Design review of a minibinder against a DUF424 domain-containing protein

The binder covers a mixed surface of strands, loops and a short helical stretch on the target, a DUF424 domain-containing protein from Methanomicrobiaceae. Aromatic and aliphatic side chains lie there among histidines, asparagines and glutamines. The 63-residue binder meets them with its own strands and loops.

Target sequence: MYLKIHRIPGTGGIVAVCDRDLLNRTLRHGEMEICVSETFYGTGEAGRDEVVKALKSAGNINLIGKQAVSVAIECGVLAEGAYILIDGVPHAQIYQA

Starting binder: MLRIVKENGKKILYWEEYVFEILQIGLAPGDPDWIFYGVEDLKTGIVYMVRVHKKTKEVVFLN

Computed backbone of the complex, before any changes:
Amino acid sequence: MYLKIHRIPGTGGIVAVCDRDLLNRTLRHGEMEICVSETFYGTGEAGRDEVVKALKSAGNINLIGKQAVSVAIECGVLAEGAYILIDGVPHAQIYQA
Amino acid sequence: MLRIVKENGKKILYWEEYVFEILQIGLAPGDPDWIFYGVEDLKTGIVYMVRVHKKTKEVVFLN
């Protein structure tokens, strides 16, 4: 998985995680094109334990891919079924309202 | 007034005094009336998550 942490002063930041095979791919959802941008998800590979640690300390979480979403469900930060399919790919966002 | 334009192959979101580059577009199943954007403030380099209401164009920061 790729992992990037976007730091925001005074917050827990944004944790972005995507599956390894999705980076720089463009997904389609109706009229929208959704690019799995390396500028947002990064090029830094991370193992499951590093991803779990980042997810548990995040202010905002952005996930794309079956593996990324599955890890978030398994570690308890994302409720089962709380994702949408974009071009058959799981995508989820966790934010404080 | 919110505007999204394509400039030099990049998607730029103009809103109030902000000039953002859109880095990521997303959706959430619990909030179907909103489009979610990962954006970079081009003045500061700070990345934000925002949501934009599909009908009203209201912008809300999520971080």

All structures and changes in binding described here are computed, and none has been checked by measurement. Each variant is made from the parent sequence, meaning the best design up to that point, and compared with it. Residues belong to the binder unless marked as the target's.

Putting Q24N into the binder raises its predicted affinity. On strand 3, glutamine rests against target F40 and Y41. Asparagine, a methylene shorter, keeps the first contact and hydrogen bonds to target Y41, while the backbone of neighboring L23 gains a bond to target S37. The shorter amide may let this strand sit better against the helical stretch. Q24N is carried forward.

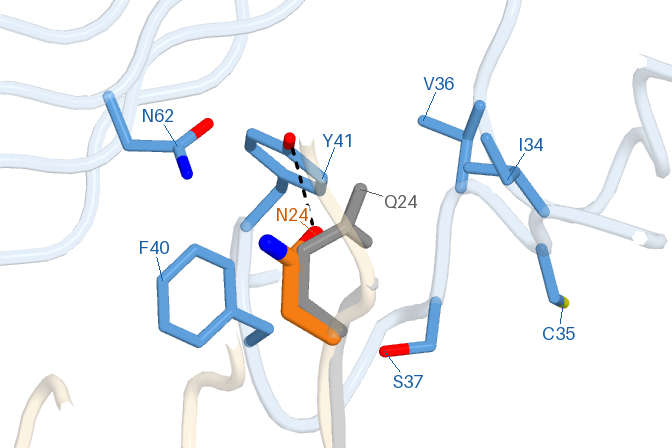
Q24N near target S37, F40, Y41 and N62, with the old side chain in gray, the new one in orange and target residues in blue. Only one of the repeated predictions is pictured each time, with dashes for its possible hydrogen bonds; the text follows the consensus of the predictions, so the two can differ.

The binding outlook for I35V is likely neutral. Both side chains reach target M32 from strand 4, so the extra carbon of isoleucine appears dispensable. The parent sequence keeps I35.

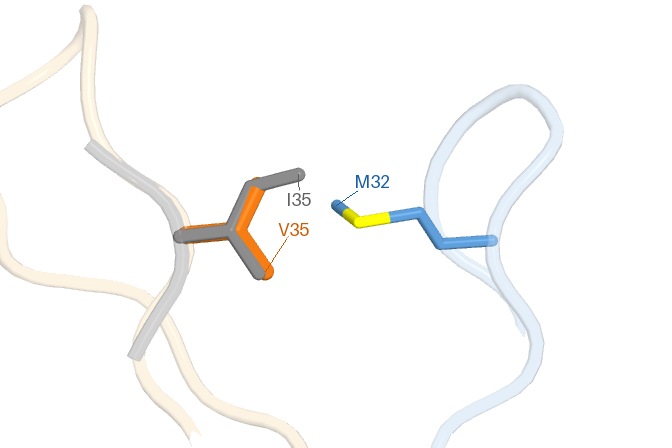
I35V beside target M32.

A28V seems to diminish modelled affinity. This loop alanine only grazes target Q93 and Y95, whereas valine presses against target Q93. Closer contact brings no benefit, perhaps because a β-branched residue fits the loop poorly. A28 stays.

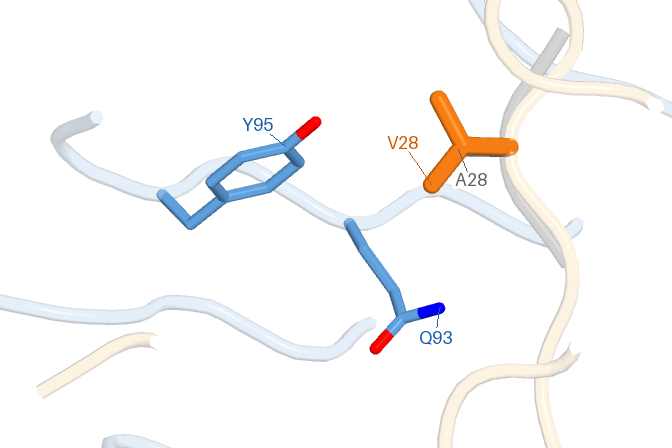
A28V with target Q93 and Y95.

All told, the F36V variant is predicted to bind more weakly. The phenylalanine on strand 4 spans target Q93 and Y95, and valine reaches only the glutamine. D31 also loses its hydrogen bond to target Y95, although L27 picks up target I86. The smaller side chain probably leaves too much of this patch uncovered, and it is not kept.

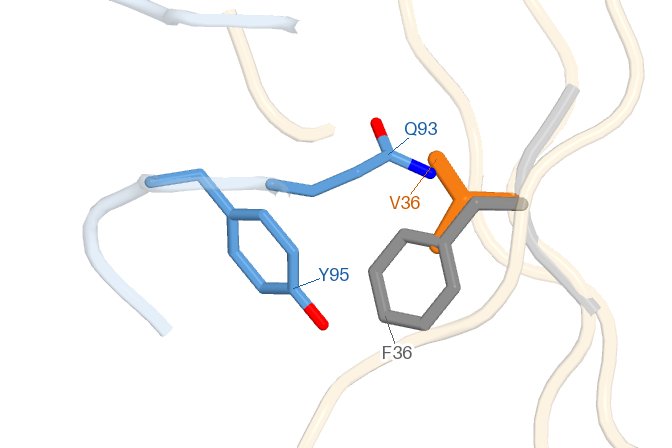
F36V with target Q93 and Y95.

Following V47N/M49I, computed binding is greatly reduced. In the parent sequence these strand 5 residues cover a broad patch, V47 against target H6 and M49 against target I14, F40 and N60. The variant cannot be placed reliably on the target, so there are no new contacts to interpret. Added polarity at 47 or branching at 49 could be responsible, and both mutations are dropped.

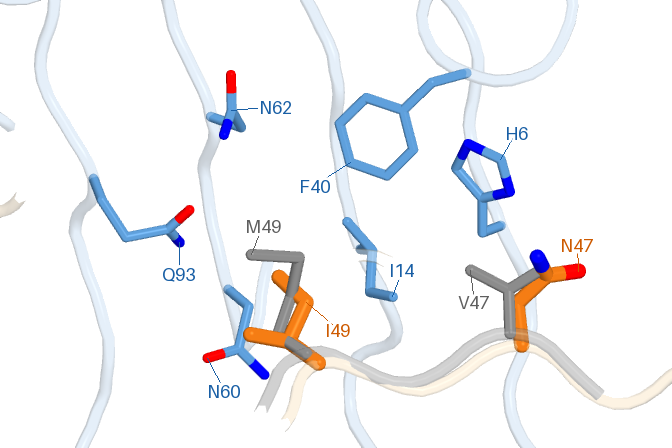
V47N/M49I with target H6, I14, F40 and N60.

For the binder carrying L27V/L62W, predicted association is disfavored relative to the parent sequence. Valine at loop position 27 retains target I84 and the backbone hydrogen bonds to target H91 and Q93, but falls short of target H29 and M32. Near the C terminus, tryptophan keeps the contact with target Y95 and adds packing and a hydrogen bond to target N60. Other contacts shift both ways, with P29 gaining target A82, for example, while I25 loses target I34 and M49 loses target F40. Reduced hydrophobic cover at 27 is a plausible cause, but the mutations are not separated. Neither is retained.

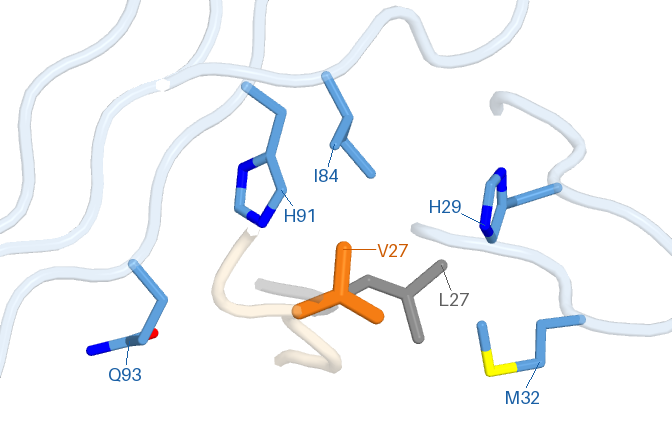
L27V among target H29, M32, I84, H91 and Q93.

With F36Y in the binder, expected affinity falls. Tyrosine touches target Q93 but no longer target Y95, and D31 again loses its hydrogen bond to that residue. New contacts from P29 to target A82 and from M49 to target Q93 evidently do not compensate. The hydroxyl may shift the ring unfavorably in this background, and F36 remains.

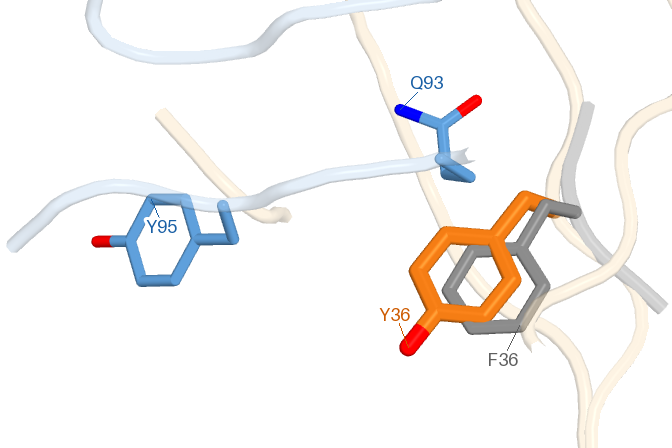
F36Y beside target Q93 and Y95.

The predicted binding outlook for L27F/P29A is strongly positive. Phenylalanine keeps leucine's contacts with target H29, M32 and I84 and extends to target I86. Its backbone still bonds to target H91, though no longer to target Q93. In the same loop, alanine touches target A82 as well as target Y83, which proline already met. Elsewhere M49 reaches target Q93 and R51 hydrogen bonds to target Y95. The ring may fill this largely hydrophobic site better, and removing proline may let the loop adjust, but neither mutation can be credited alone. Both join Q24N in the parent sequence.

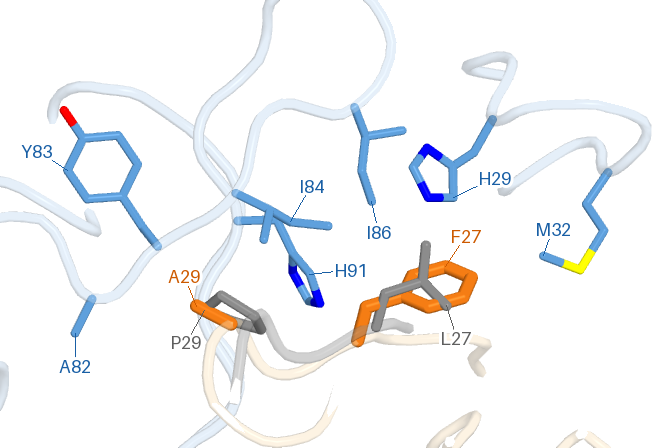
L27F/P29A with target H29, M32, A82, Y83, I84 and I86.

L13M seems to leave predicted affinity intact. Neither side chain at this strand 2 position makes lasting contact with the target, which fits the lack of effect. L13 stays.

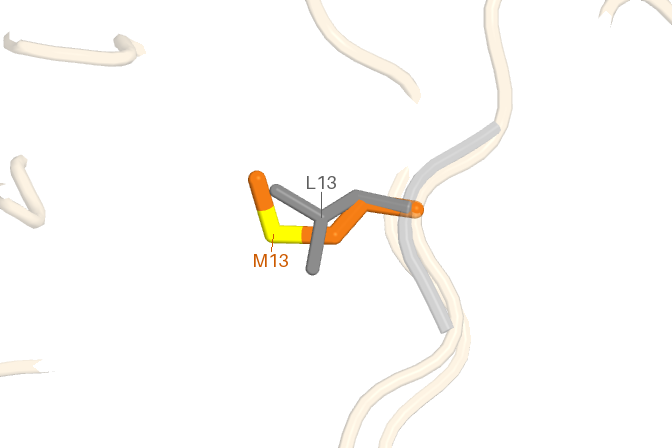
L13M, with no target residue near enough to be drawn.

Overall, the N63T variant is computed to bind more strongly. The C-terminal asparagine brushes target T11, G59, N60 and Q96, and threonine brushes only target N60. Such faint contacts do not explain the gain. N63T is added to the parent sequence.

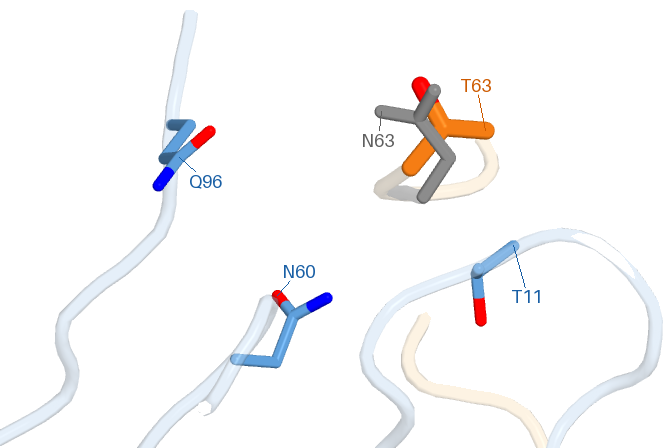
N63T near target T11, N60 and Q96.

After L23M/N24H, modelled binding is sharply reduced. Methionine behaves like leucine, lying against target F40 with its backbone bonded to target S37. Histidine keeps target F40 and the hydrogen bond to target N62 that N24 makes in the current parent sequence, but trades the bond to target Y41 for one to target Q93. M49 meanwhile loses its contact with target Q93. The bulkier ring at 24 is the likelier cause, although this pair cannot establish that. Both mutations are discarded.

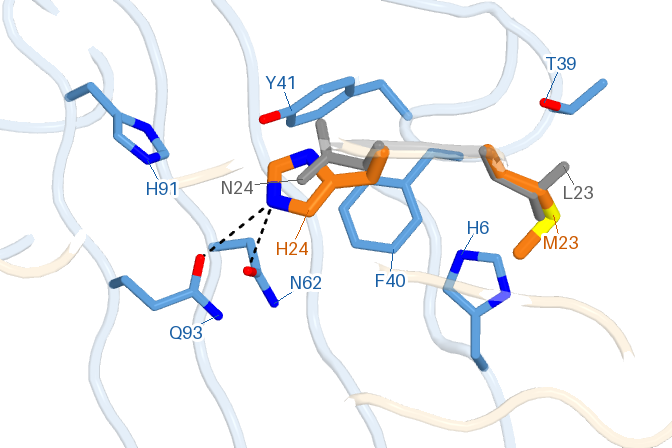
L23M/N24H with target F40, Y41, N62 and Q93.

With L62M, predicted association is on par with the parent sequence. Methionine preserves the contact with target Y95 and adds a backbone hydrogen bond to target N60, without evident benefit. Either hydrophobic side chain seems adequate, and L62 is kept.

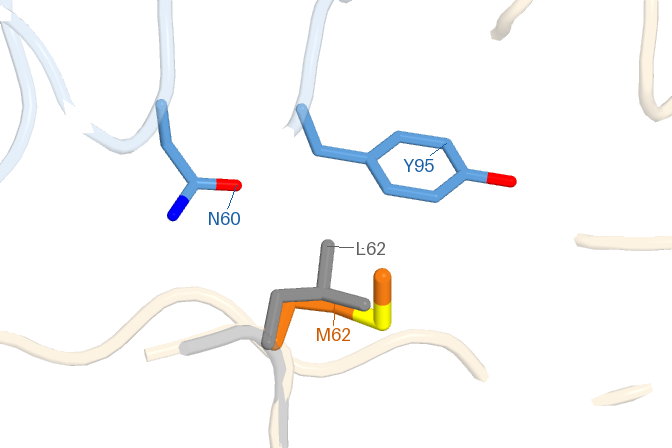
L62M beside target N60 and Y95.

When F36Y goes into the updated parent sequence, computed affinity holds. The ring again keeps target Q93 and gives up target Y95, and both D31 and R51 lose their hydrogen bonds to that tyrosine. Those bonds therefore appear dispensable here. The contacts do not explain why a mutation that was costly earlier is now tolerated. F36 stays.

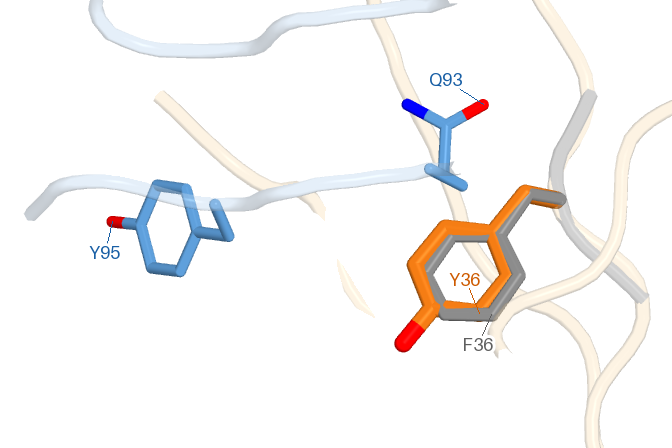
F36Y in the updated parent sequence, with target Q93 and Y95.

The modelled binding outlook for G38W is strongly negative. Glycine on strand 4 only skims target F40, while tryptophan lies against target I8, I14 and F40. Several contacts appear elsewhere, including a hydrogen bond from K11 to the backbone of target E33. However, L23 loses target S37 and F40, and N24 loses its bond to target Y41. The large indole probably wedges strand 3 away from the helical stretch. G38 is retained.

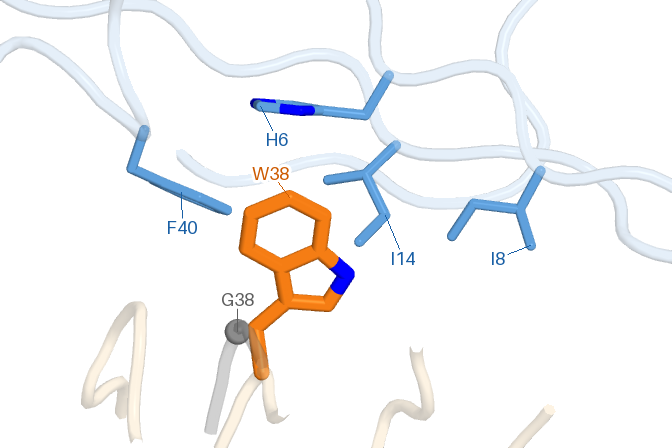
G38W among target H6, I8, I14 and F40.

V47I appears to lower predicted affinity. Both residues meet target H6 from strand 5. R51 loses its hydrogen bond to target Y95, while K11, L23 and F27 gain interactions with target E33, T39 and Q93 respectively. The same R51 bond disappears without cost in the second F36Y variant, so the contacts offer no clear explanation. V47 remains.

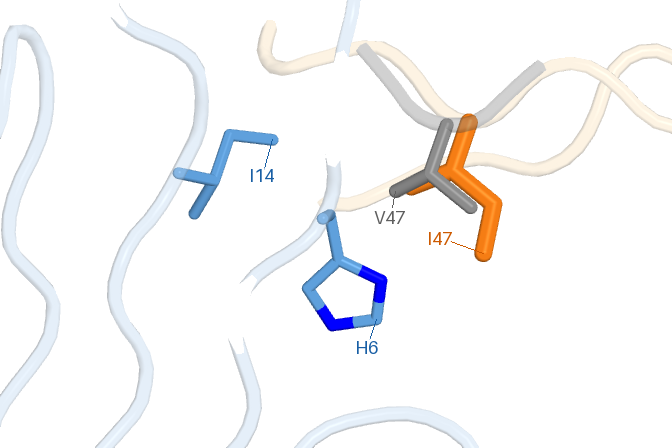
V47I with target H6 and I14.

All told, the N24L variant is expected to bind far more weakly. Leucine is close to asparagine in size and lies against target F40 and Y41, but its side chain cannot hydrogen bond to target Y41 or N62. The only other change is an added contact between L23 and target T39, which suggests that polar bonding matters at 24 despite the aromatic surroundings. N24 is kept.

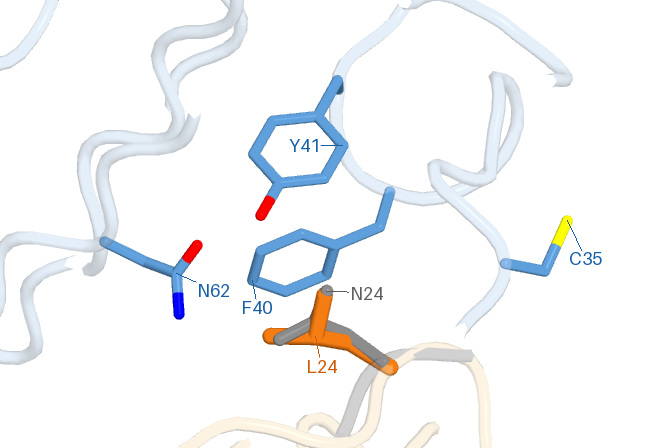
N24L beside target F40, Y41 and N62.

Following M49Y/L62E, predicted binding is reduced. Tyrosine retains methionine's contacts with target I14, F40, N60 and Q93, and adds hydrogen bonds to target N62 and Q93. Glutamate leaves target Y95 and scarcely reaches target Q96. The cost could come from losing leucine's hydrophobic contact or from fitting a rigid ring where a flexible chain sat. Neither mutation goes forward.

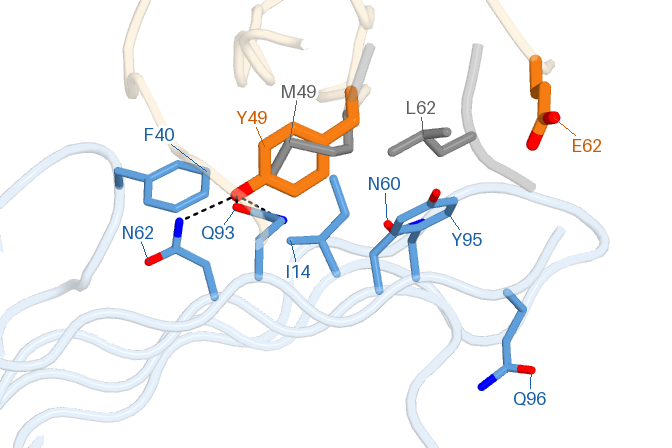
M49Y/L62E with target I14, F40, N60, N62, Q93, Y95 and Q96.

For the binder carrying I25Q/F27L, modelled association is less favorable than for the parent sequence. Glutamine on strand 3 keeps target M32 but exchanges contact with target I34 for a hydrogen bond to the backbone of target E33. Leucine at 27 loses target I86, and A29, D31 and M49 lose packing against target A82, Y95 and Q93 respectively. Both mutations reduce nonpolar cover, which may explain the result, though their shares are unknown. The parent sequence is unchanged.

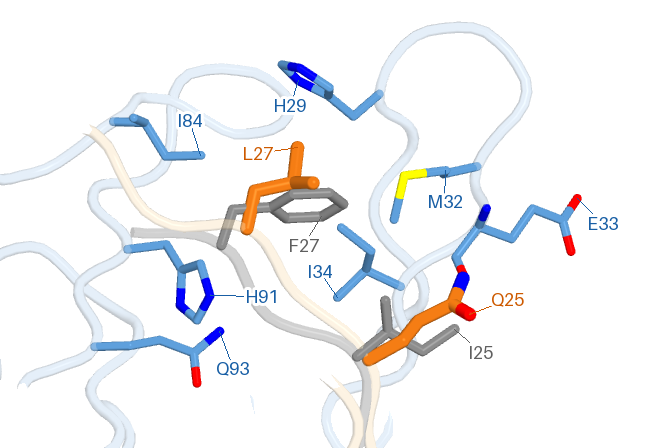
I25Q/F27L with target H29, M32, E33, I34 and I84.

When N24Q restores the original glutamine, predicted affinity falls. Here glutamine does hydrogen bond to target Y41, but it misses target N62. L23 loses its backbone bond to target S37, and the contact with target I34 passes from I25 to F27. As in the Q24N comparison, the longer amide seems to seat strand 3 less well. N24 stays.

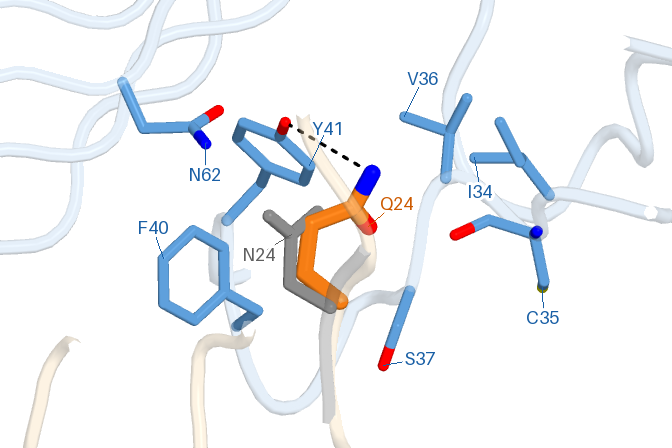
N24Q near target I34, S37, F40, Y41 and N62.

The best design carries Q24N/L27F/P29A/N63T. It is predicted to bind far better than the starting binder, and its interface is modelled with confidence.

Final binder: MLRIVKENGKKILYWEEYVFEILNIGFAAGDPDWIFYGVEDLKTGIVYMVRVHKKTKEVVFLT

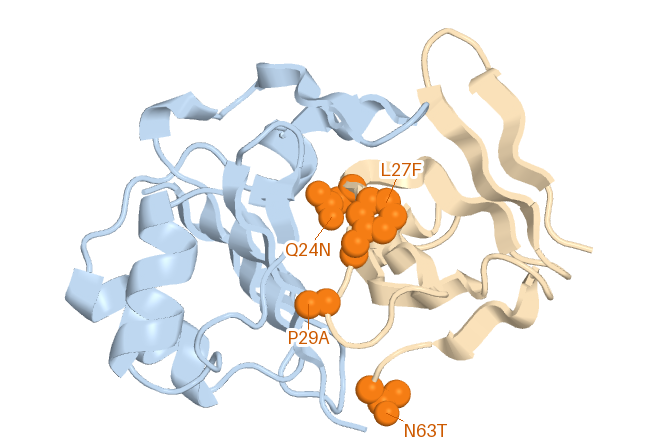
The whole final complex, with the target in pale blue, the binder in pale orange and the side chains of Q24N/L27F/P29A/N63T as orange spheres.

The predictions favor a binder that holds strand 3 against the target's helical stretch and fills the neighboring hydrophobic site from the following loop. Position 24 does best with a short amide that can bond to target Y41 and N62, flanked by nonpolar L23 on target F40 and I25 on target M32 and I34. Phenylalanine at 27, reaching target H29, M32, I84 and I86, is favored together with alanine at 29. An aromatic ring at 36 suits the area around target Q93 and Y95, with phenylalanine the more dependable choice. V47 and M49 cover the patch around target H6, I14 and F40, and no tested replacement improves on them. Threonine is preferred to asparagine at 63 for reasons that remain unclear, while positions 13, 35 and 62 tolerate conservative hydrophobic swaps.

The predictions argue against leucine or glutamine at 24, valine at 28 or 36, isoleucine at 47 and a bulky residue at 38. Paired mutations also caution, less directly, against shrinking 27 or making 25, 47 or 62 polar. Added contacts alone are a poor guide on this surface, particularly when they come at the expense of the hydrogen bonds around binder position 24.